Side-chain replacements in a nanobody against a Macrostomum lignano thioredoxin domain protein

The target was a thioredoxin domain-containing protein from the flatworm Macrostomum lignano, or possibly one domain of it. The site consisted mostly of loops, bordered by helical residues. Every structure and outcome described here was predicted by computation rather than measured.

Target sequence: MIEELTNKNFRSVIGQPNRSVLVKYYHPKCAACRPAGQAFRDSAQAFSGRRDQLAFCAMDVSANACPAGIYVPGTPYIQLYIRGDTRRRTYLGELDSNEINRFIEAELGLTTSDSAAANLVANAGVNAVANAAAPST

Starting nanobody: QVQLQESGGGLVQAGGSLRLSCKASGISVSTYVSTWYRQAPGKERELVALIDPRGRTYTVDSVKGRFTISRDNVQNTVYLEMNNLKPEDTAVYYCNAQKPGSWIEYWGQGTQVTVSS

Here is the predicted structure of the unmutated complex.
């Protein structure tokens, strides 16, 4: 589920103390926002078991002025807001869900729902032969 | 100055093929999202296909399997290979380059494609 952000709900959604928020800033007429939107949806699905820790949100910059203190240099633009942290982490990678997933994992220490299941099985059962080929992709 | 120049349009019978070219100067297409749009008379301009800097492509459902976008980084040119053309593909085709995460984008002047039945 990807929640739409507006000027009216931005502060309340971003300010939640117990979960982080990944925001995609987009423009309806931006061609690059199409593959970005697909990559973002795929990443949201990959983390669907983590909704208590990470929310995926989108904000239409043609319909909403940028919130105070936030500069969007163009679209698509993806930023991670870490559980009330006043600093943000900008995603600078490609329009690809696997790269977005790795960014999330690096910044938050979260794994995708499929990878978490695979890691749990590997840790429980066996000489830790790398289960790095987890089916999350 | 940045310039995108389309070529390869023309008149073709239904079932035929055309290859459109978009030659860029002043930018390197390898770092842009390159997009073909088309606009039929009386209709809004619509996205047809795009290719991103990593070489990944997207093609809209109405032309999927018939149109292929590609890029030659050495010649700095983006292509649209159009097969099994139908009269509804008749439009002016425009090339666009957009730098991801930036407001920078460029447009070509368009090339006419006409598909007769």

Numbering runs sequentially along each chain, not by an antibody scheme. At the outset, binder V33, T35, L47, L50 and Y58 covered a helical patch formed by target A31, A32, R34 and P35. In CDR2, R54 and R56 faced the target's acidic E94, D96 and E99, while Q98, G101 and W103 of CDR3 met the target loop from P73 to T75.

1. The first replacement was Q98I, at a CDR3 glutamine that hydrogen-bonded to the backbone of target A32 and T75. It came out behind the starting design in the prediction and was dropped. The variant could not be placed reliably on the target. Isoleucine has no side-chain hydrogen bonds to offer, which may have mattered in this initial interface.

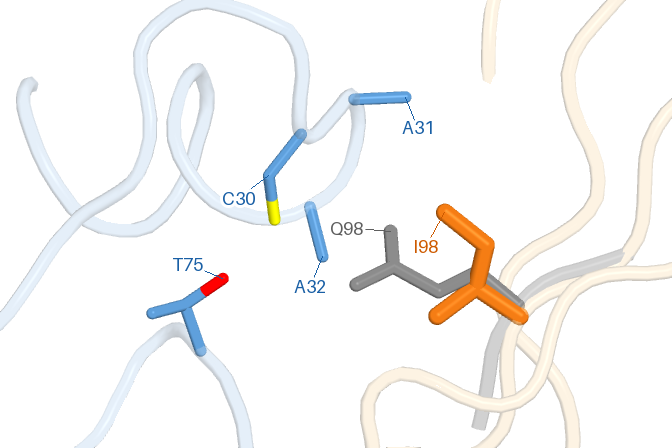
Q98I overlaid on the earlier pose near target C30, A31, A32 and T75, with the old side chain gray, the new one orange and target residues blue. Dashes in these pictures mark polar contacts in a single prediction; a bond that most other predictions lack is treated as absent in the text.

2. L50F enlarged a CDR2 leucine that rested against target A31 and P35. The prediction put it behind the starting design. With no dependable pose there were no new contacts to inspect, but a rigid ring may have been too bulky so close to the helix.

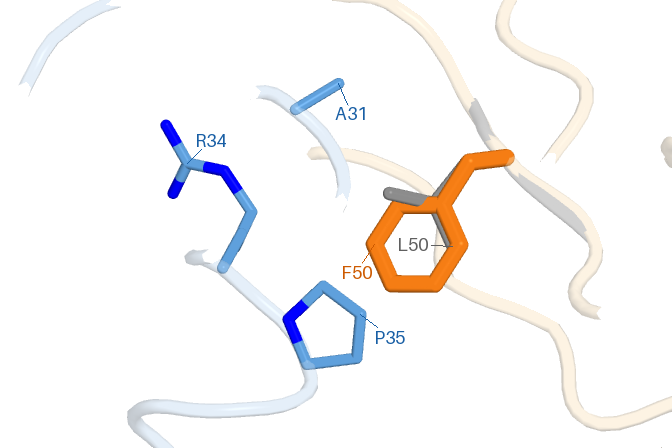
L50F overlaid on the earlier pose, with target A31, R34 and P35.

3. This step combined D52T, Y58F and P100Y. Binder D52 had only grazed target L95, as P100 had target T75, while Y58 lay against target R34 and hydrogen-bonded to it. The trio came out far ahead in the prediction and became the working design. T52 now hydrogen-bonded to target E94, F58 lay on R34 and P35, and Y100 packed against L95. Binder R54 added a backbone hydrogen bond to target E94 and W103 reached target V61, while Q98 lost both its hydrogen bonds, evidently dispensable here. Removing a negative charge beside an acidic loop and burying more nonpolar surface probably helped, though the credit could not be divided.

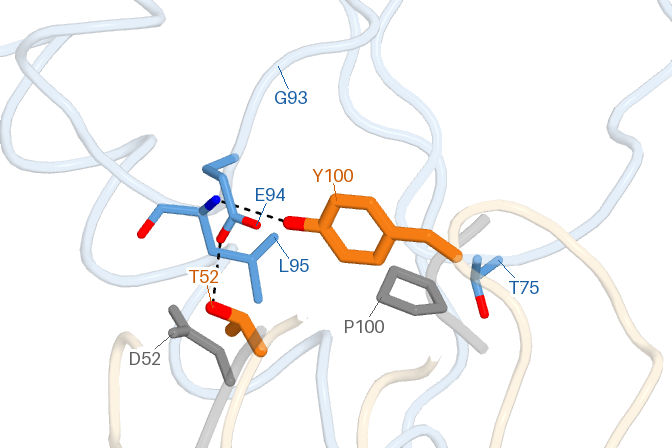
P100Y and D52T, with target T75, G93, E94 and L95.

4. P53H replaced a CDR2 proline that just brushed target E94. The variant came out about level in the prediction, so the working design kept proline. H53 hydrogen-bonded to the backbone of target G93, and binder T52 and R54 gained packing on target E94 and G93, respectively. The backbone hydrogen bond to E94 passed from binder R54 to R56. Why the added contacts brought no advantage was unclear.

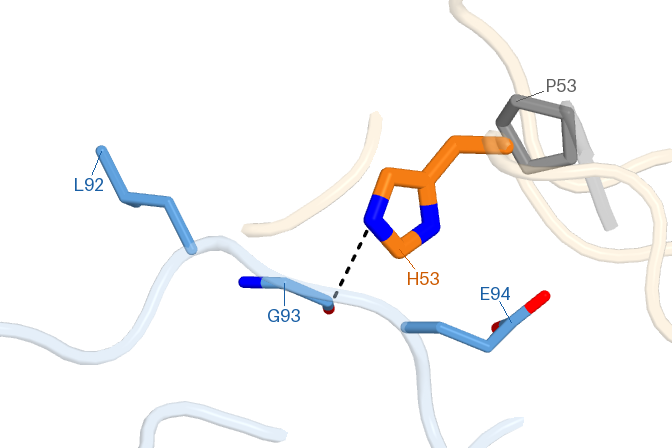
P53H beside target L92, G93 and E94.

5. P53K changed the same proline, with its marginal contact to target E94. This one fell behind the working design in the prediction. The lysine merely skimmed target L92 and E94, forming no salt bridge. Binder Q98 regained its bond to the target T75 backbone, and W103 lost target V61. Lysine may have given up proline's rigidity without the compensating hydrogen bond that histidine found.

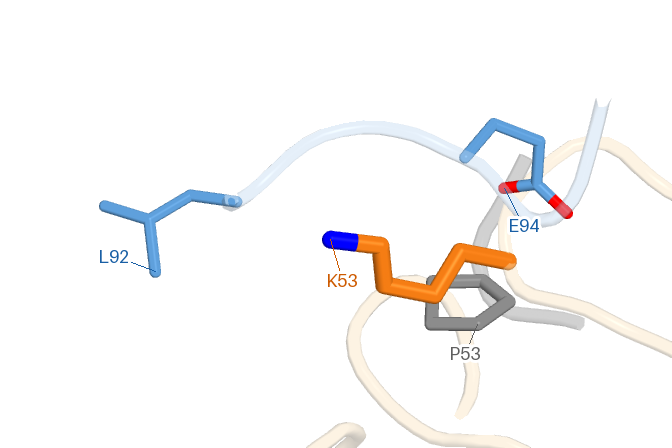
P53K beside target L92 and E94.

6. R56K and G101F came together. Binder R56 by now lay against target L95 and hydrogen-bonded to its backbone, whereas G101 scarcely met target P73, G74 and P76. The pair came out ahead in the prediction and was carried forward. K56 packed along target E94 and L95 and formed a salt bridge with D96, and F101 settled against target Y77 and L92. Target E94 gained packing from binder T52 and a hydrogen bond from Y100, but lost its bond to the R54 backbone. Binder S102 made a main-chain hydrogen bond with target P73. Covering a hydrophobic patch that glycine could not reach was a plausible benefit, although neither replacement was tested alone.

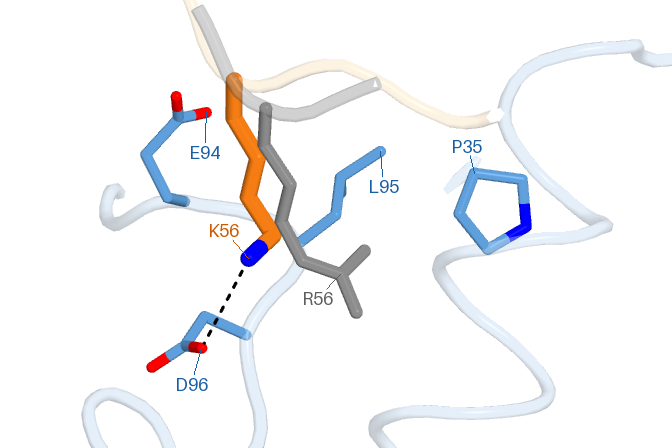
R56K among target P35, E94, L95 and D96.

7. Next came T35W, F58Y and S102T. Binder T35 had sat against target A31, F58 against target R34 and P35, and S102 had shared a backbone hydrogen bond with target P73. In the prediction the combination ended far behind. W35 still touched A31 and Y58 added a hydrogen bond to R34, but T102 lost the bond to P73. Binder K56 also came away from target L95, and F101 from target Y77. The large tryptophan may have wedged the surfaces apart, but any of the three could have contributed.

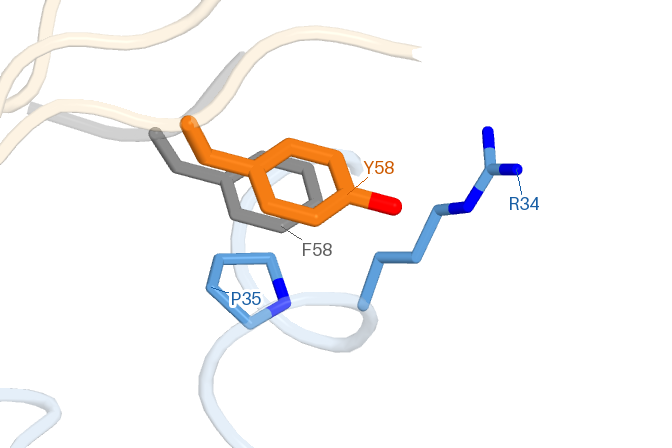
F58Y with target R34 and P35.

8. T35Y changed only the small CDR1 residue lying against target A31. It came out far behind the working design in the prediction. The tyrosine touched both A31 and A32, yet binder L50 lost target A31, T52 its packing on target E94, and K56 its packing on target L95. Together with the tryptophan variant, this suggested that a large ring here displaced its neighbours.

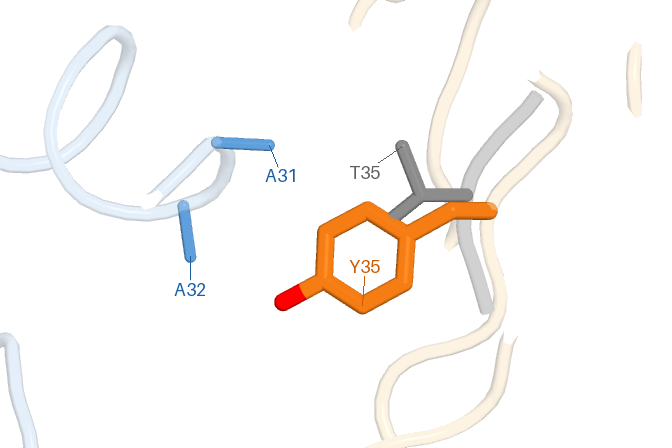
T35Y with target A31 and A32.

9. R54M replaced the CDR2 arginine that lay along target E94 and formed a salt bridge with E99. The prediction placed it behind, and arginine stayed. Methionine still packed against E94 and bonded to it through its own backbone, but the salt bridge was gone, as was binder T52's packing on E94. The likely cost was the missing positive charge at an acidic surface.

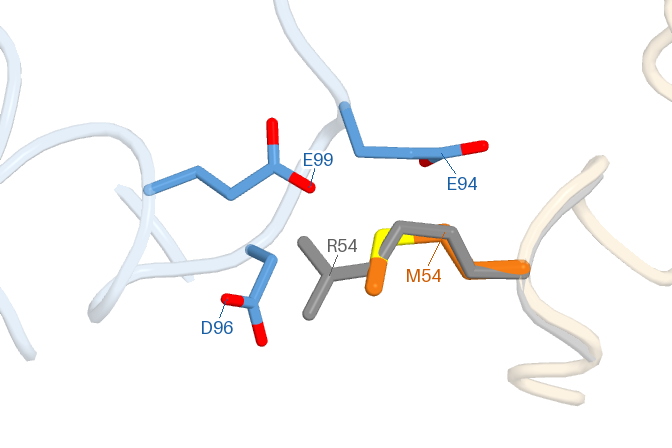
R54M, with the old binder overlaid on the new pose, near target E94, D96 and E99.

10. W103V exchanged a CDR3 tryptophan that covered target V61, P73, G74 and T75 and hydrogen-bonded to the backbone of V72 and P73. The variant finished far behind in the prediction. Valine retained only a glancing contact with P73, and neighbouring binder S102 lost its backbone bond to that residue. The broad indole probably anchored this part of CDR3 in a way that a short branched side chain could not.

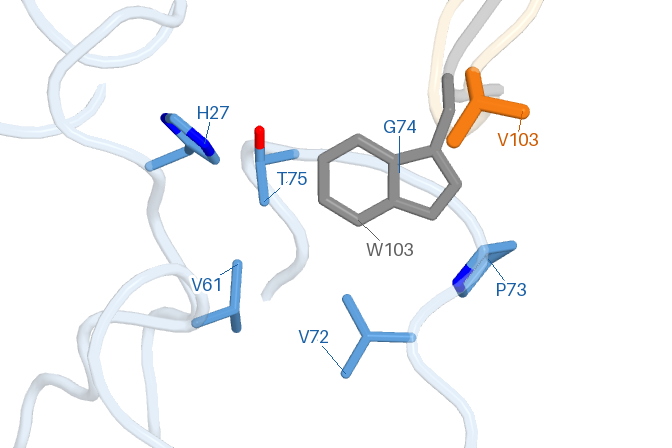
W103V with target H27, V61 and V72 through T75.

11. K56W and F58W put two tryptophans into CDR2. Binder K56 had contacted target E94 and L95 and paired with D96, while F58 lay on target R34 and P35. Together they came out far behind in the prediction. W58 kept the same partners, but W56 hardly reached E94 and had no charge to offer D96. Although binder R54 gained a salt bridge with E94, CDR3 lost packing on target L95 and Y77, along with W103's bond to target P73. Lost charge and added bulk could both have been responsible.

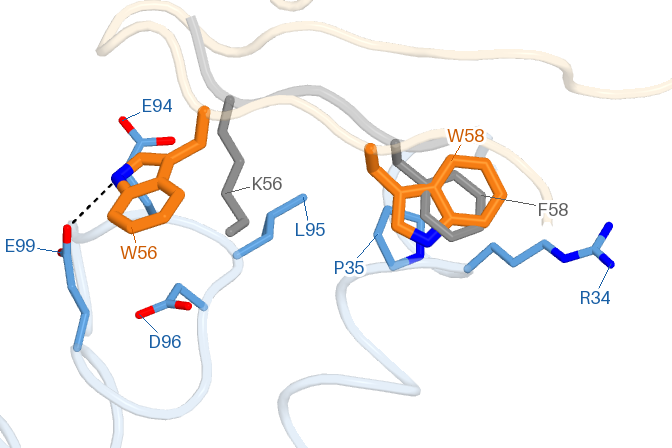
K56W and F58W with target R34, P35, E94, L95, D96 and E99.

12. S34M altered a binder CDR1 serine that had no consistent contact with the target. It came out ahead in the prediction and joined the working design. Methionine made no lasting contact either, so the interface did not explain the gain. This position usually points into the nanobody core, where a hydrophobic side chain might have steadied the fold beneath the loops.

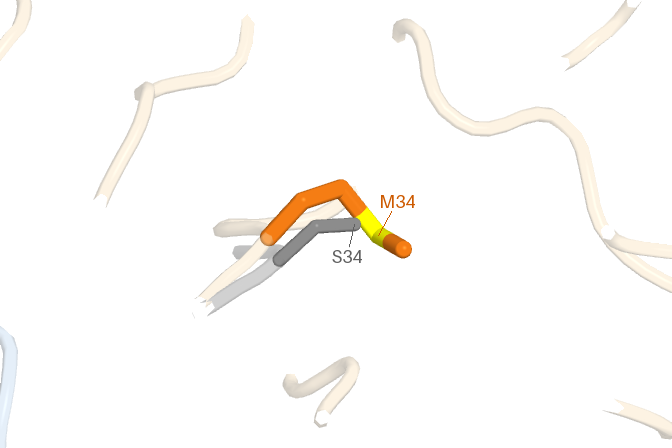
S34M in the binder, with no target residue close enough to draw.

13. R54Y and F58L were paired in this step. Binder R54 had packed against target E94 and bridged to E99, and F58 had covered target R34 and P35. The prediction left the variant far behind the working design. Y54 lay on target G93 and E94 and hydrogen-bonded to the L92 backbone, but the salt bridge vanished. L58 kept both partners, while binder L47 lost target R34 and F101 lost target P73 and Y77. As with methionine, a neutral residue at binder position 54 probably hurt, though the smaller leucine may have shared the blame.

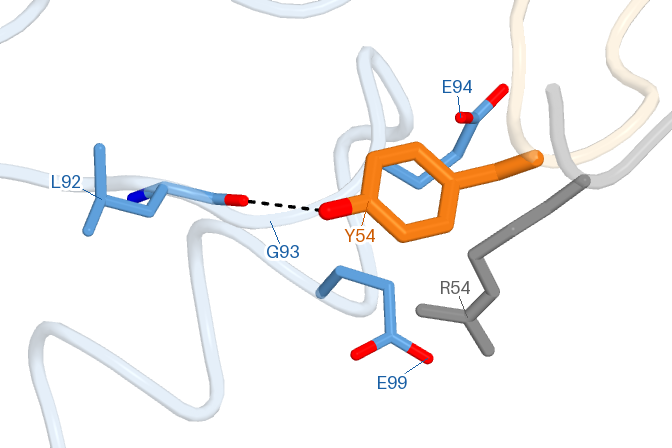
R54Y near target L92, G93, E94 and E99.

14. E105Q neutralized a CDR3 glutamate with no persistent partner on the target. The replacement came out ahead in the prediction and was kept. Glutamine likewise found no steady partner, leaving the result unexplained by contacts. One possibility was that a less negative binder better suited a site carrying several acidic residues.

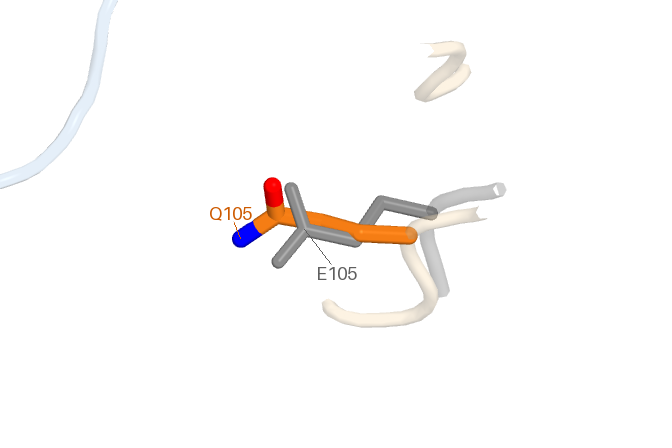
E105Q in the binder, with no target residue near enough to show.

15. This step brought T31S, F58Y and F101G. Binder T31 had no regular target contact, F58 rested on target R34 and P35, and F101 by now touched target P73, Y77 and L92. The set came out far behind in the prediction and was discarded. S31 remained uninvolved, and Y58 again hydrogen-bonded to R34. G101 only skirted target P73 through P76, binder S102 lost its bond to P73, and W103 traded packing on target V72 for V61. Losing the ring at binder position 101 seemed the likeliest cause, but it was not isolated.

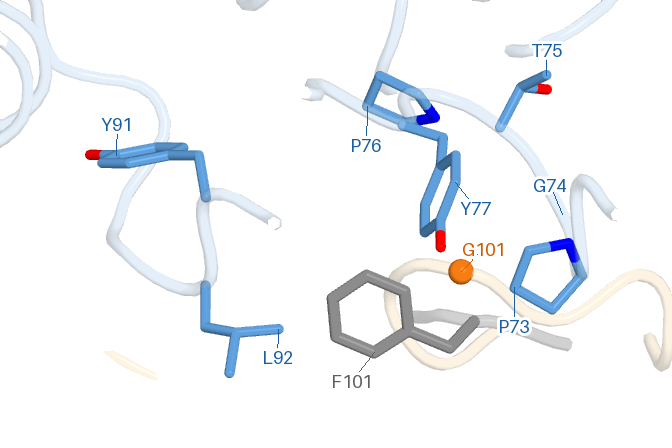
F101G with target P73 through Y77, Y91 and L92.

The best design was the working design from step 14, carrying S34M, D52T, R56K, Y58F, P100Y, G101F and E105Q. It came out far ahead of the starting nanobody in the prediction, with a confidently modelled interface.

Final nanobody: QVQLQESGGGLVQAGGSLRLSCKASGISVSTYVMTWYRQAPGKERELVALITPRGKTFTVDSVKGRFTISRDNVQNTVYLEMNNLKPEDTAVYYCNAQKYFSWIQYWGQGTQVTVSS

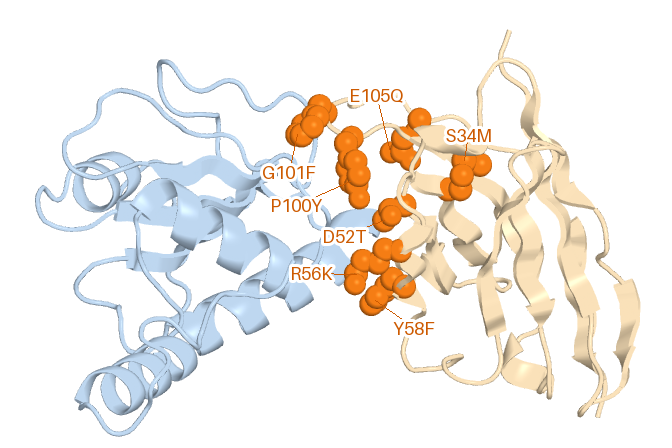
The whole final complex, with the target pale blue, the binder pale orange and the side chains that differ from the start as orange spheres.

At the target's helical patch, the predictions favored a close fit: a small binder T35 against A31, leucines at binder positions 47 and 50, and F58 over target R34 and P35. Aromatic replacements at binder positions 35 and 50 were disfavored. The case for F58 was less direct, since that position only ever changed alongside others.

Along the acidic stretch from target E94 to E99, the predictions favored a neutral hydrogen-bonding T52, a positive R54 reaching E99, and K56 and Y100 lying against L95. K56's salt bridge to D96 did not persist in the final model. Neutral replacements for R54 were best avoided, and neither histidine nor lysine improved on binder P53.

At target V72 to Y77 and nearby L92, the favored binder offered large aromatic side chains, F101 and especially W103, with S102 between them pairing backbone to backbone with P73. Variants lacking either ring fell far behind once both were in place. Away from the contacts, the predictions preferred a hydrophobic M34 and an uncharged Q105 in the binder.